User: The target is the ubiquitin-like domain of Caenorhabditis elegans ubiquilin: IKVHVKSPSNKYDVEIAADASVSELKDKVLVFVPTANKEQVCIIYTGKILKDEETLTQHKIADGHTVHLVIRNQAR
The starting minibinder is: SNESEIVLAVEGARTEEEYAERIRPYLRRALEAGVFERLARRMRELVARVTGGDPNIIRIFDATVDSLADAAS
Where do they meet?

Advisor: Binder helices 1 and 3 cover a sheet face bearing target C42, I44, H68 and V70. They also reach the target loop from Y45 to I49, with K6 and R72 offering charges at the edges. All structures and binding outcomes here are predictions, with no measurements behind them.

User: What does A20V+R24M+A63Y do to the binder?

Advisor: In helix 1, A20 rests on target I49, while R24 lies along target G47 and K48 and hydrogen-bonds to the T46 backbone. In helix 3, A63 grazes the sheet. This mutant is a much poorer predicted binder. M24 loses the hydrogen bond, and Y63 reaches target S7, P8, H68 and V70, possibly too much bulk for a close interface.

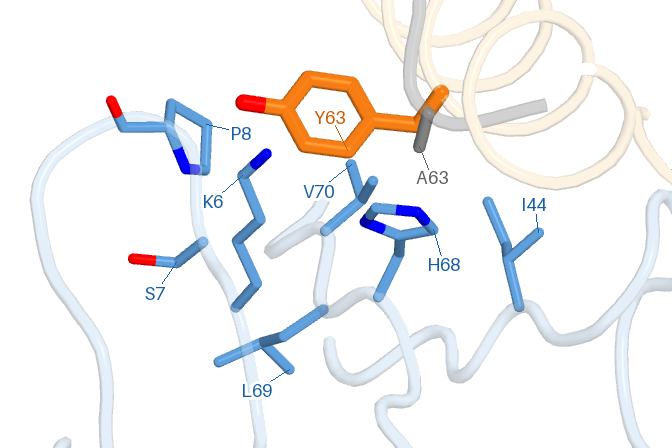
A63Y is shown near target P8, H68 and V70, with the old side chain gray, the new one orange and target residues blue. Each close-up shows one of several predicted models, with close polar atoms joined by dashes; the text goes by what most predictions agree on, which may be fewer bonds.

User: And E17A+L68S?

Advisor: Binder E17 only brushes target I49, whereas L68 sits against target T46 and G47. Computed binding goes down. S68 hardly reaches G47, suggesting that the loop benefits from leucine's nonpolar cover.

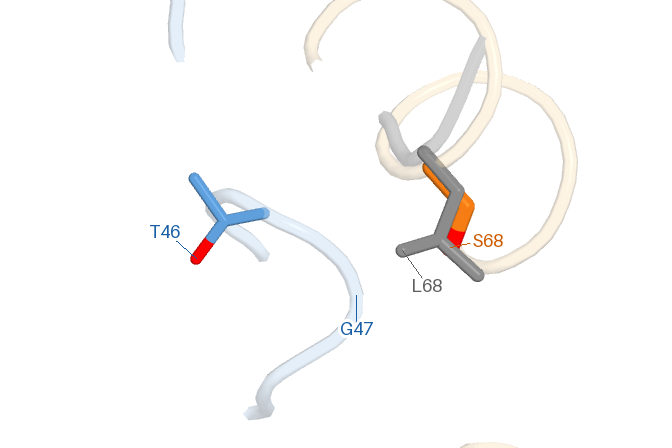
L68S is shown beside target T46 and G47.

User: What about R59Y+S67H?

Advisor: Binder R59 leans on target V70. S67 touches target Y45 and H68 and hydrogen-bonds to the G47 backbone. The calculation strongly disfavors this pair. No reliable pose emerges, so crowding of the loop by histidine is only a guess.

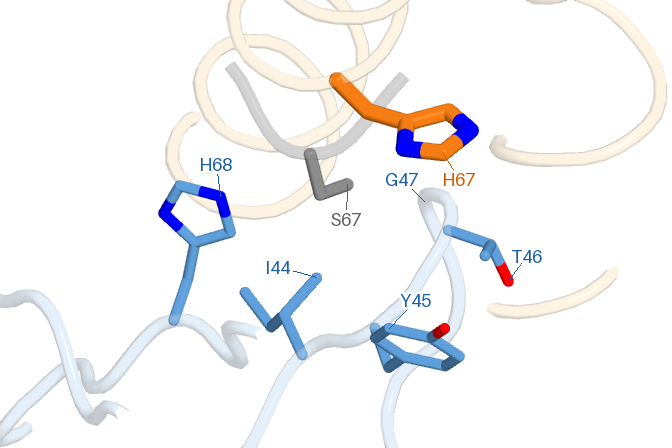
S67H is shown with target Y45, G47 and H68.

User: How does A9D+T64I fare?

Advisor: Binder A9 is in a loop with no lasting target contact, and T64, in helix 3, touches target G47. The mutant is a better predicted binder and becomes the parent sequence. I64 keeps G47 and adds target I44, while D9 stays off the interface. Replacing a hydroxyl with hydrocarbon plausibly suits this greasy patch, though the changes are not tested separately.

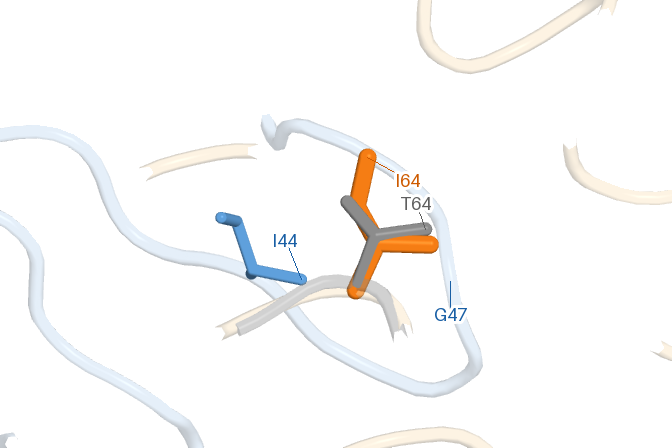
T64I is shown against target I44 and G47.

User: What happens with E16W+R24H+S67H?

Advisor: Binder E16 forms a salt bridge with target R72, while R24 and S67 hold the target loop's backbone. The mutant is far less likely to bind, by the model. Its placement is uncertain, but rings replace three polar anchors, and any of those losses could matter.

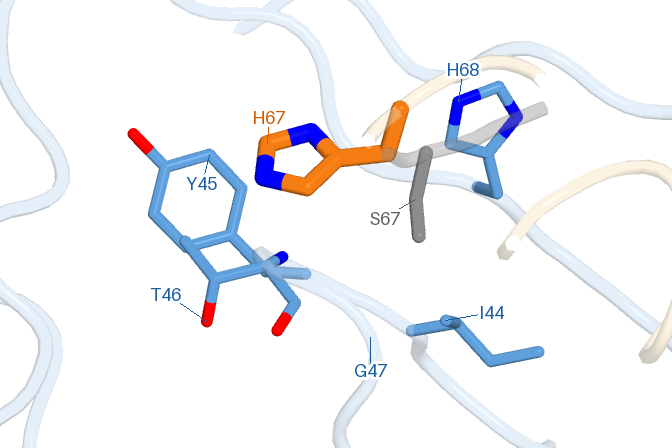
S67H is shown near target I44 to G47 and H68.

User: And T51S+R59N?

Advisor: Binder T51, in helix 2, has no stable target contact, and R59 lies against target V70. Computed binding goes up sharply, and both changes enter the parent sequence. N59 only skims V70, S51 stays clear, and a salt bridge from binder E17 to target K51 disappears. These contacts do not explain the gain, although removing positive charge near target R72 might help.

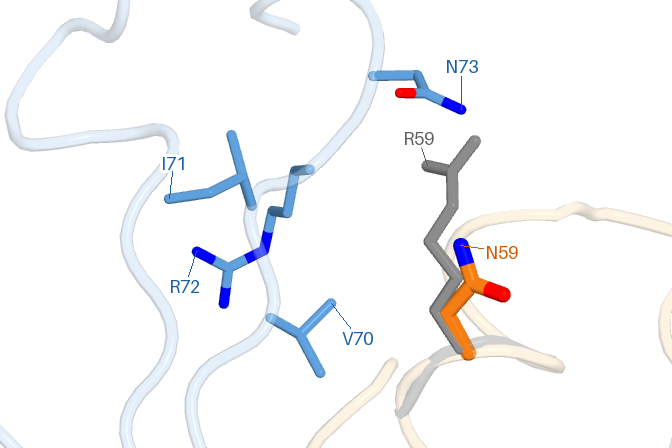
R59N is shown with target V70, R72 and N73.

User: What does L46K+N59Q do?

Advisor: Binder L46 is off the interface in helix 2, and N59 skims target V70. The pair is predicted to weaken binding greatly. Q59 restores packing against V70, so more contact need not be better. A short residue may suit position 59, or lysine may disturb the binder's own fold.

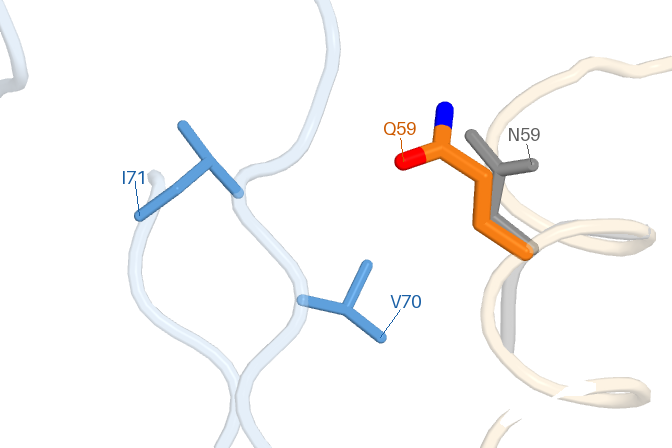
N59Q is shown beside target V70 and I71.

User: How about E17D+A20I?

Advisor: Both binder residues face target I49, E17 loosely and A20 closely. This is a much poorer predicted binder. D17 gains a salt bridge to target K51 and I20 still meets I49, but binder R24 moves its hydrogen bond from target T46 to G47. Bulk at position 20 may shift helix 1.

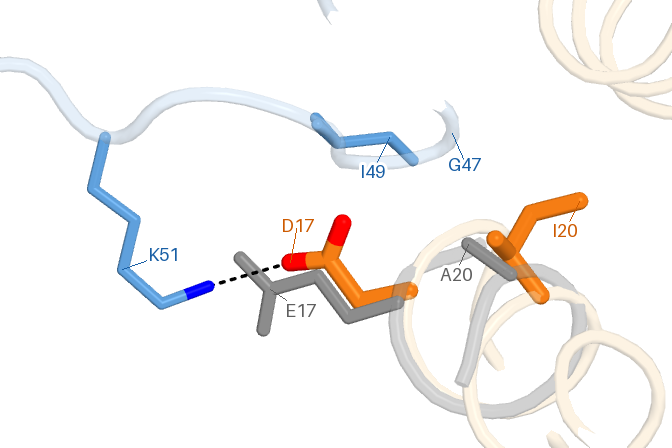
A20I and E17D are shown with target G47, I49 and K51.

User: And R24L+I60M+D70S?

Advisor: Binder I60 now nestles among target C42, I44, I49 and V70. R24 hydrogen-bonds to target T46, and D70 to target H68. Computed binding falls steeply. Neither replacement keeps its hydrogen bond, and M60 makes only glancing contacts. Binder R28 takes over the T46 bond, apparently without making up the loss.

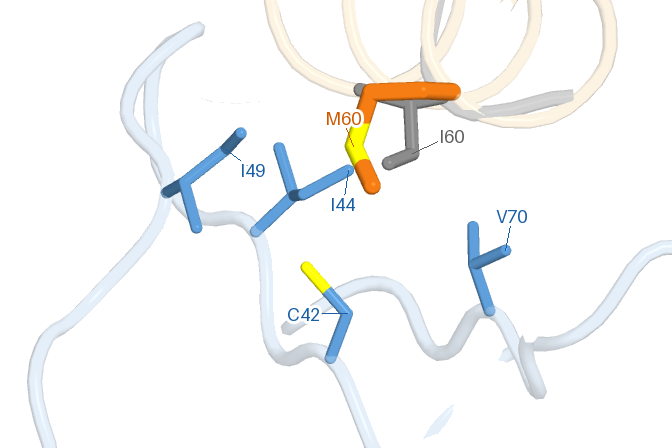
I60M is shown among target C42, I44, I49 and V70.

User: What about Y19W+N56D?

Advisor: Binder Y19 has no steady partner on the target, while N56 touches target R72 and hydrogen-bonds to the N73 backbone. The calculation disfavors the mutant. D56 keeps both interactions and W19 stays off the interface, so the contacts offer no clear cause.

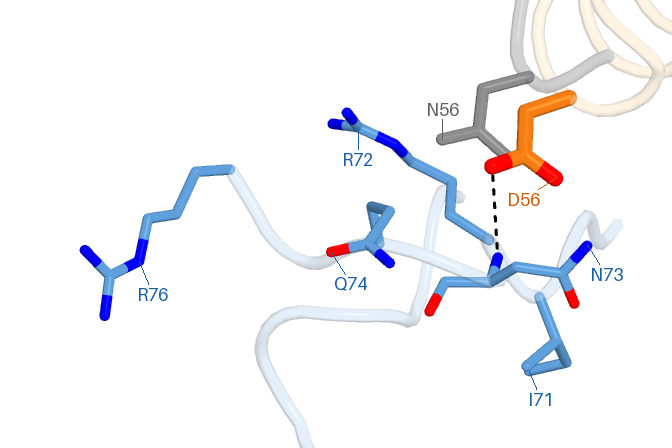
N56D is shown near target R72, N73 and R76.

User: How does R24W+D70T do?

Advisor: Binder R24 and D70 bond to the target's T46 backbone and H68, respectively. The mutant is less likely to bind, by the model. W24 preserves the backbone bond and loop packing, but T70 touches H68 without a hydrogen bond, which may account for the decline.

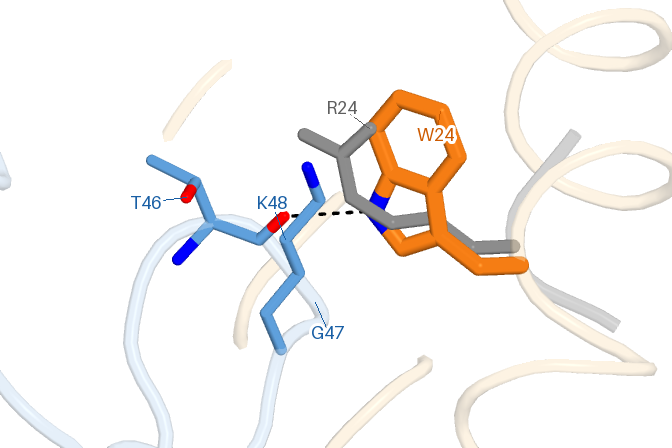
R24W is shown along target T46, G47 and K48.

User: And I60L+D70S?

Advisor: Binder I60 covers the central hydrophobic patch, and D70 bonds to target H68. These changes are predicted to weaken binding substantially. L60 keeps target I44 and I49 but loses C42 and V70, while S70 scarcely reaches H68. Leucine matches isoleucine in size, so branching may matter, though the lost hydrogen bond could too.

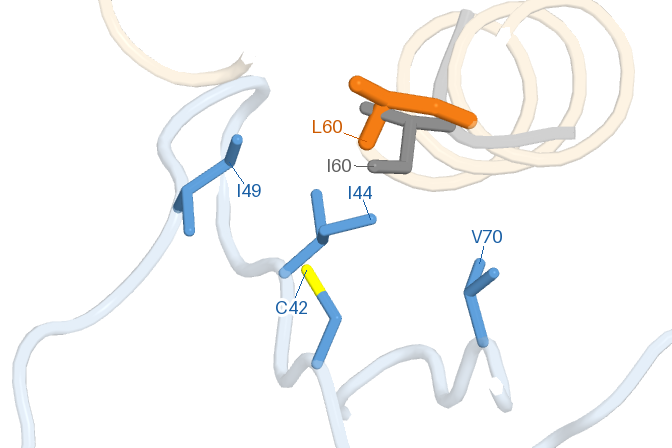
I60L is shown with target C42, I44, I49 and V70.

User: What happens with A63I+S67T?

Advisor: Binder A63 lightly touches target I44, H68 and V70, and S67 bonds to the target G47 backbone. The mutant is strongly disfavored by the calculation. I63 packs more fully and T67 keeps the bond, but binder D70 loses its bond to target H68. The larger, branched residues may prop helix 3 out of position.

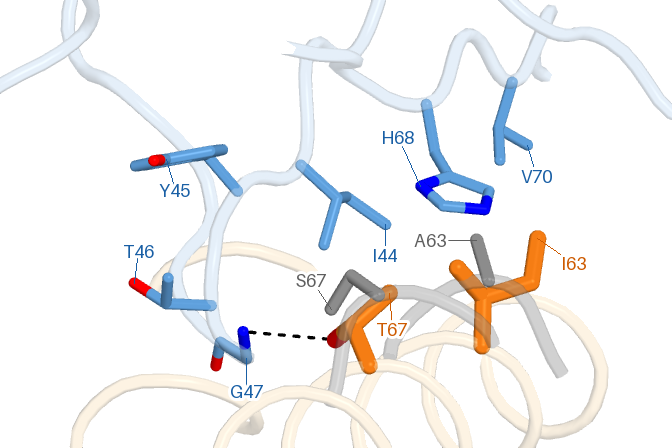
S67T and A63I are shown near target I44, G47, H68 and V70.

User: How about A20N+D66Q?

Advisor: Binder A20 rests on target I49, and D66 brushes target H68. Computed binding drops a long way. The replacements keep similar contacts, but binder R24 loses its bond to target T46, again suggesting little room at position 20.

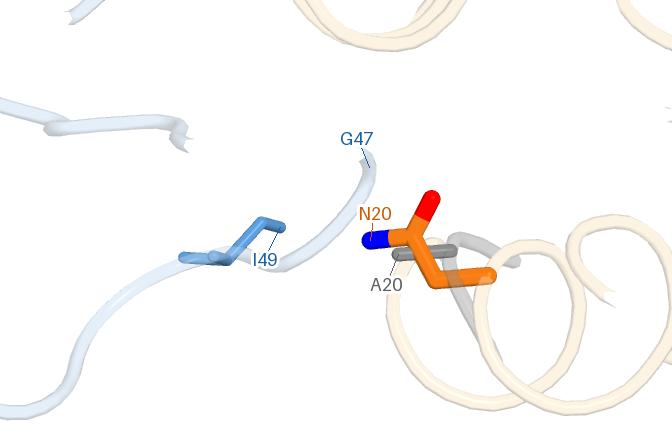
A20N is shown beside target G47 and I49.

User: And A20L+I60A?

Advisor: Both binder residues touch target I49, and I60 also covers target C42, I44 and V70. The result is a far poorer predicted binder. L20 spreads onto target G47 and K48, binder R24 switches its bond to G47, and A60 hardly reaches the sheet. Bulk added on helix 1 seemingly cannot replace bulk lost from the center.

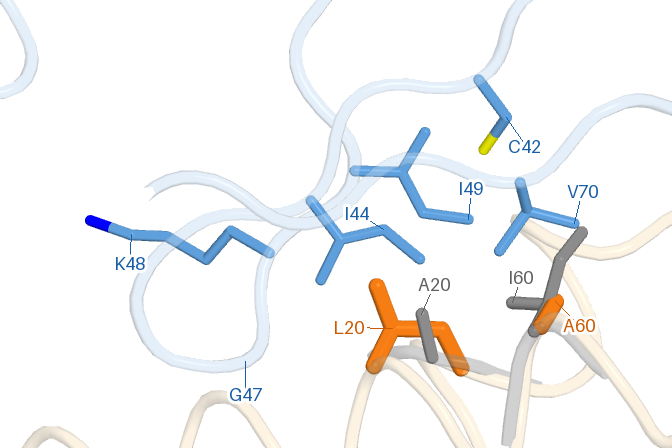
I60A and A20L are shown with target I44, G47, I49 and V70.

User: What does E32R+R49A do?

Advisor: Neither binder E32, in helix 1, nor R49, in helix 2, engages the target steadily. Computed binding is about the same, and the parent sequence is kept. The replacements also stay clear, probably explaining why the altered charges are tolerated.

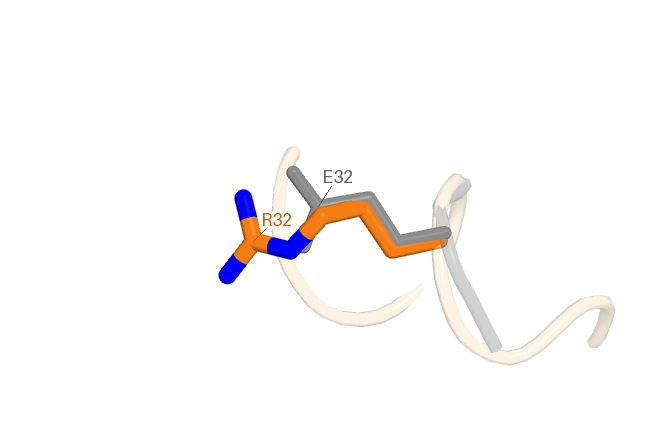
E32R is shown with no target residue close enough to draw.

User: What about I60K+D66N+L68D?

Advisor: Binder I60 sits on the hydrophobic patch, D66 grazes target H68, and L68 covers target T46 and G47. By the model, this mutant is much less likely to bind. It has no dependable pose, but burying charges at two nonpolar contacts is probably costly.

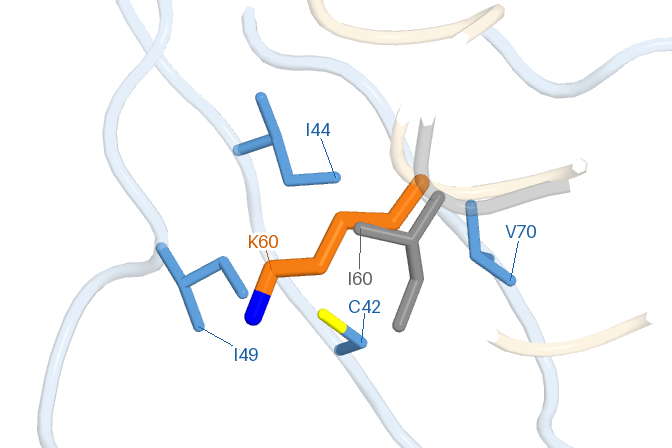
I60K is laid onto the parent's pose, near target C42, I44, I49 and V70.

User: And E5A+E18D+M43G?

Advisor: Binder E5 is in a loop, E18 in helix 1 and M43 in helix 2, all without lasting target contacts. Together the changes are predicted to strengthen binding, and they join the parent sequence. The new residues also lack such contacts, leaving the gain unexplained, though an effect on the binder's shape is possible.

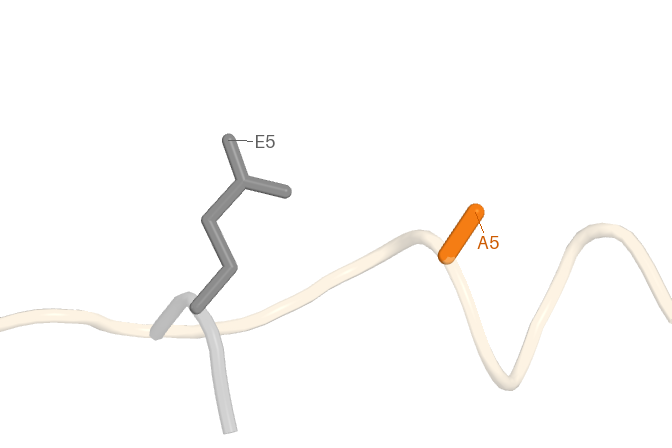
E5A is shown with the old binder laid onto the new pose and no target residue close enough to draw.

User: Which design comes out best?

Advisor: The one carrying A9D+T64I, T51S+R59N and E5A+E18D+M43G is a far better predicted binder than the start, with a confidently modelled interface: SNESAIVLDVEGARTEEDYAERIRPYLRRALEAGVFERLARRGRELVARVSGGDPNIINIFDAIVDSLADAAS

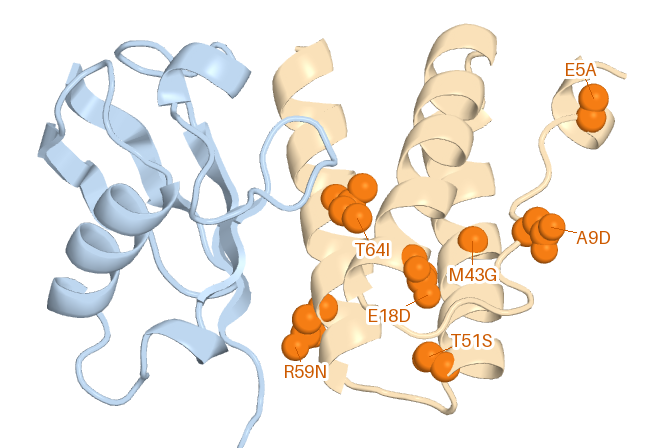
The whole complex shows the target in pale blue, the binder in pale orange and side chains that differ from the start as orange spheres.

User: What does this target want from a binder?

Advisor: The predictions favor a closely fitted hydrophobic center: binder I60 over target C42, I44, I49 and V70, binder I64 on target I44 and G47, and binder L68 on target T46 and G47. Around it they favor polar anchors. Binder R24, S67 and N56 bond to the target backbone at T46, G47 and N73, respectively, while the acidic E16 pairs with target R72, and D70 with target K6 and H68.

They also favor small residues where the helices come close: alanine at binder positions 20 and 63, serine at 67, and the short, neutral asparagine at 59. Since every mutant combines changes, these individual preferences are inferences. On that evidence, avoid enlarging those positions, reshaping or charging binder I60, making L68 polar, or giving up the carboxylate of D70.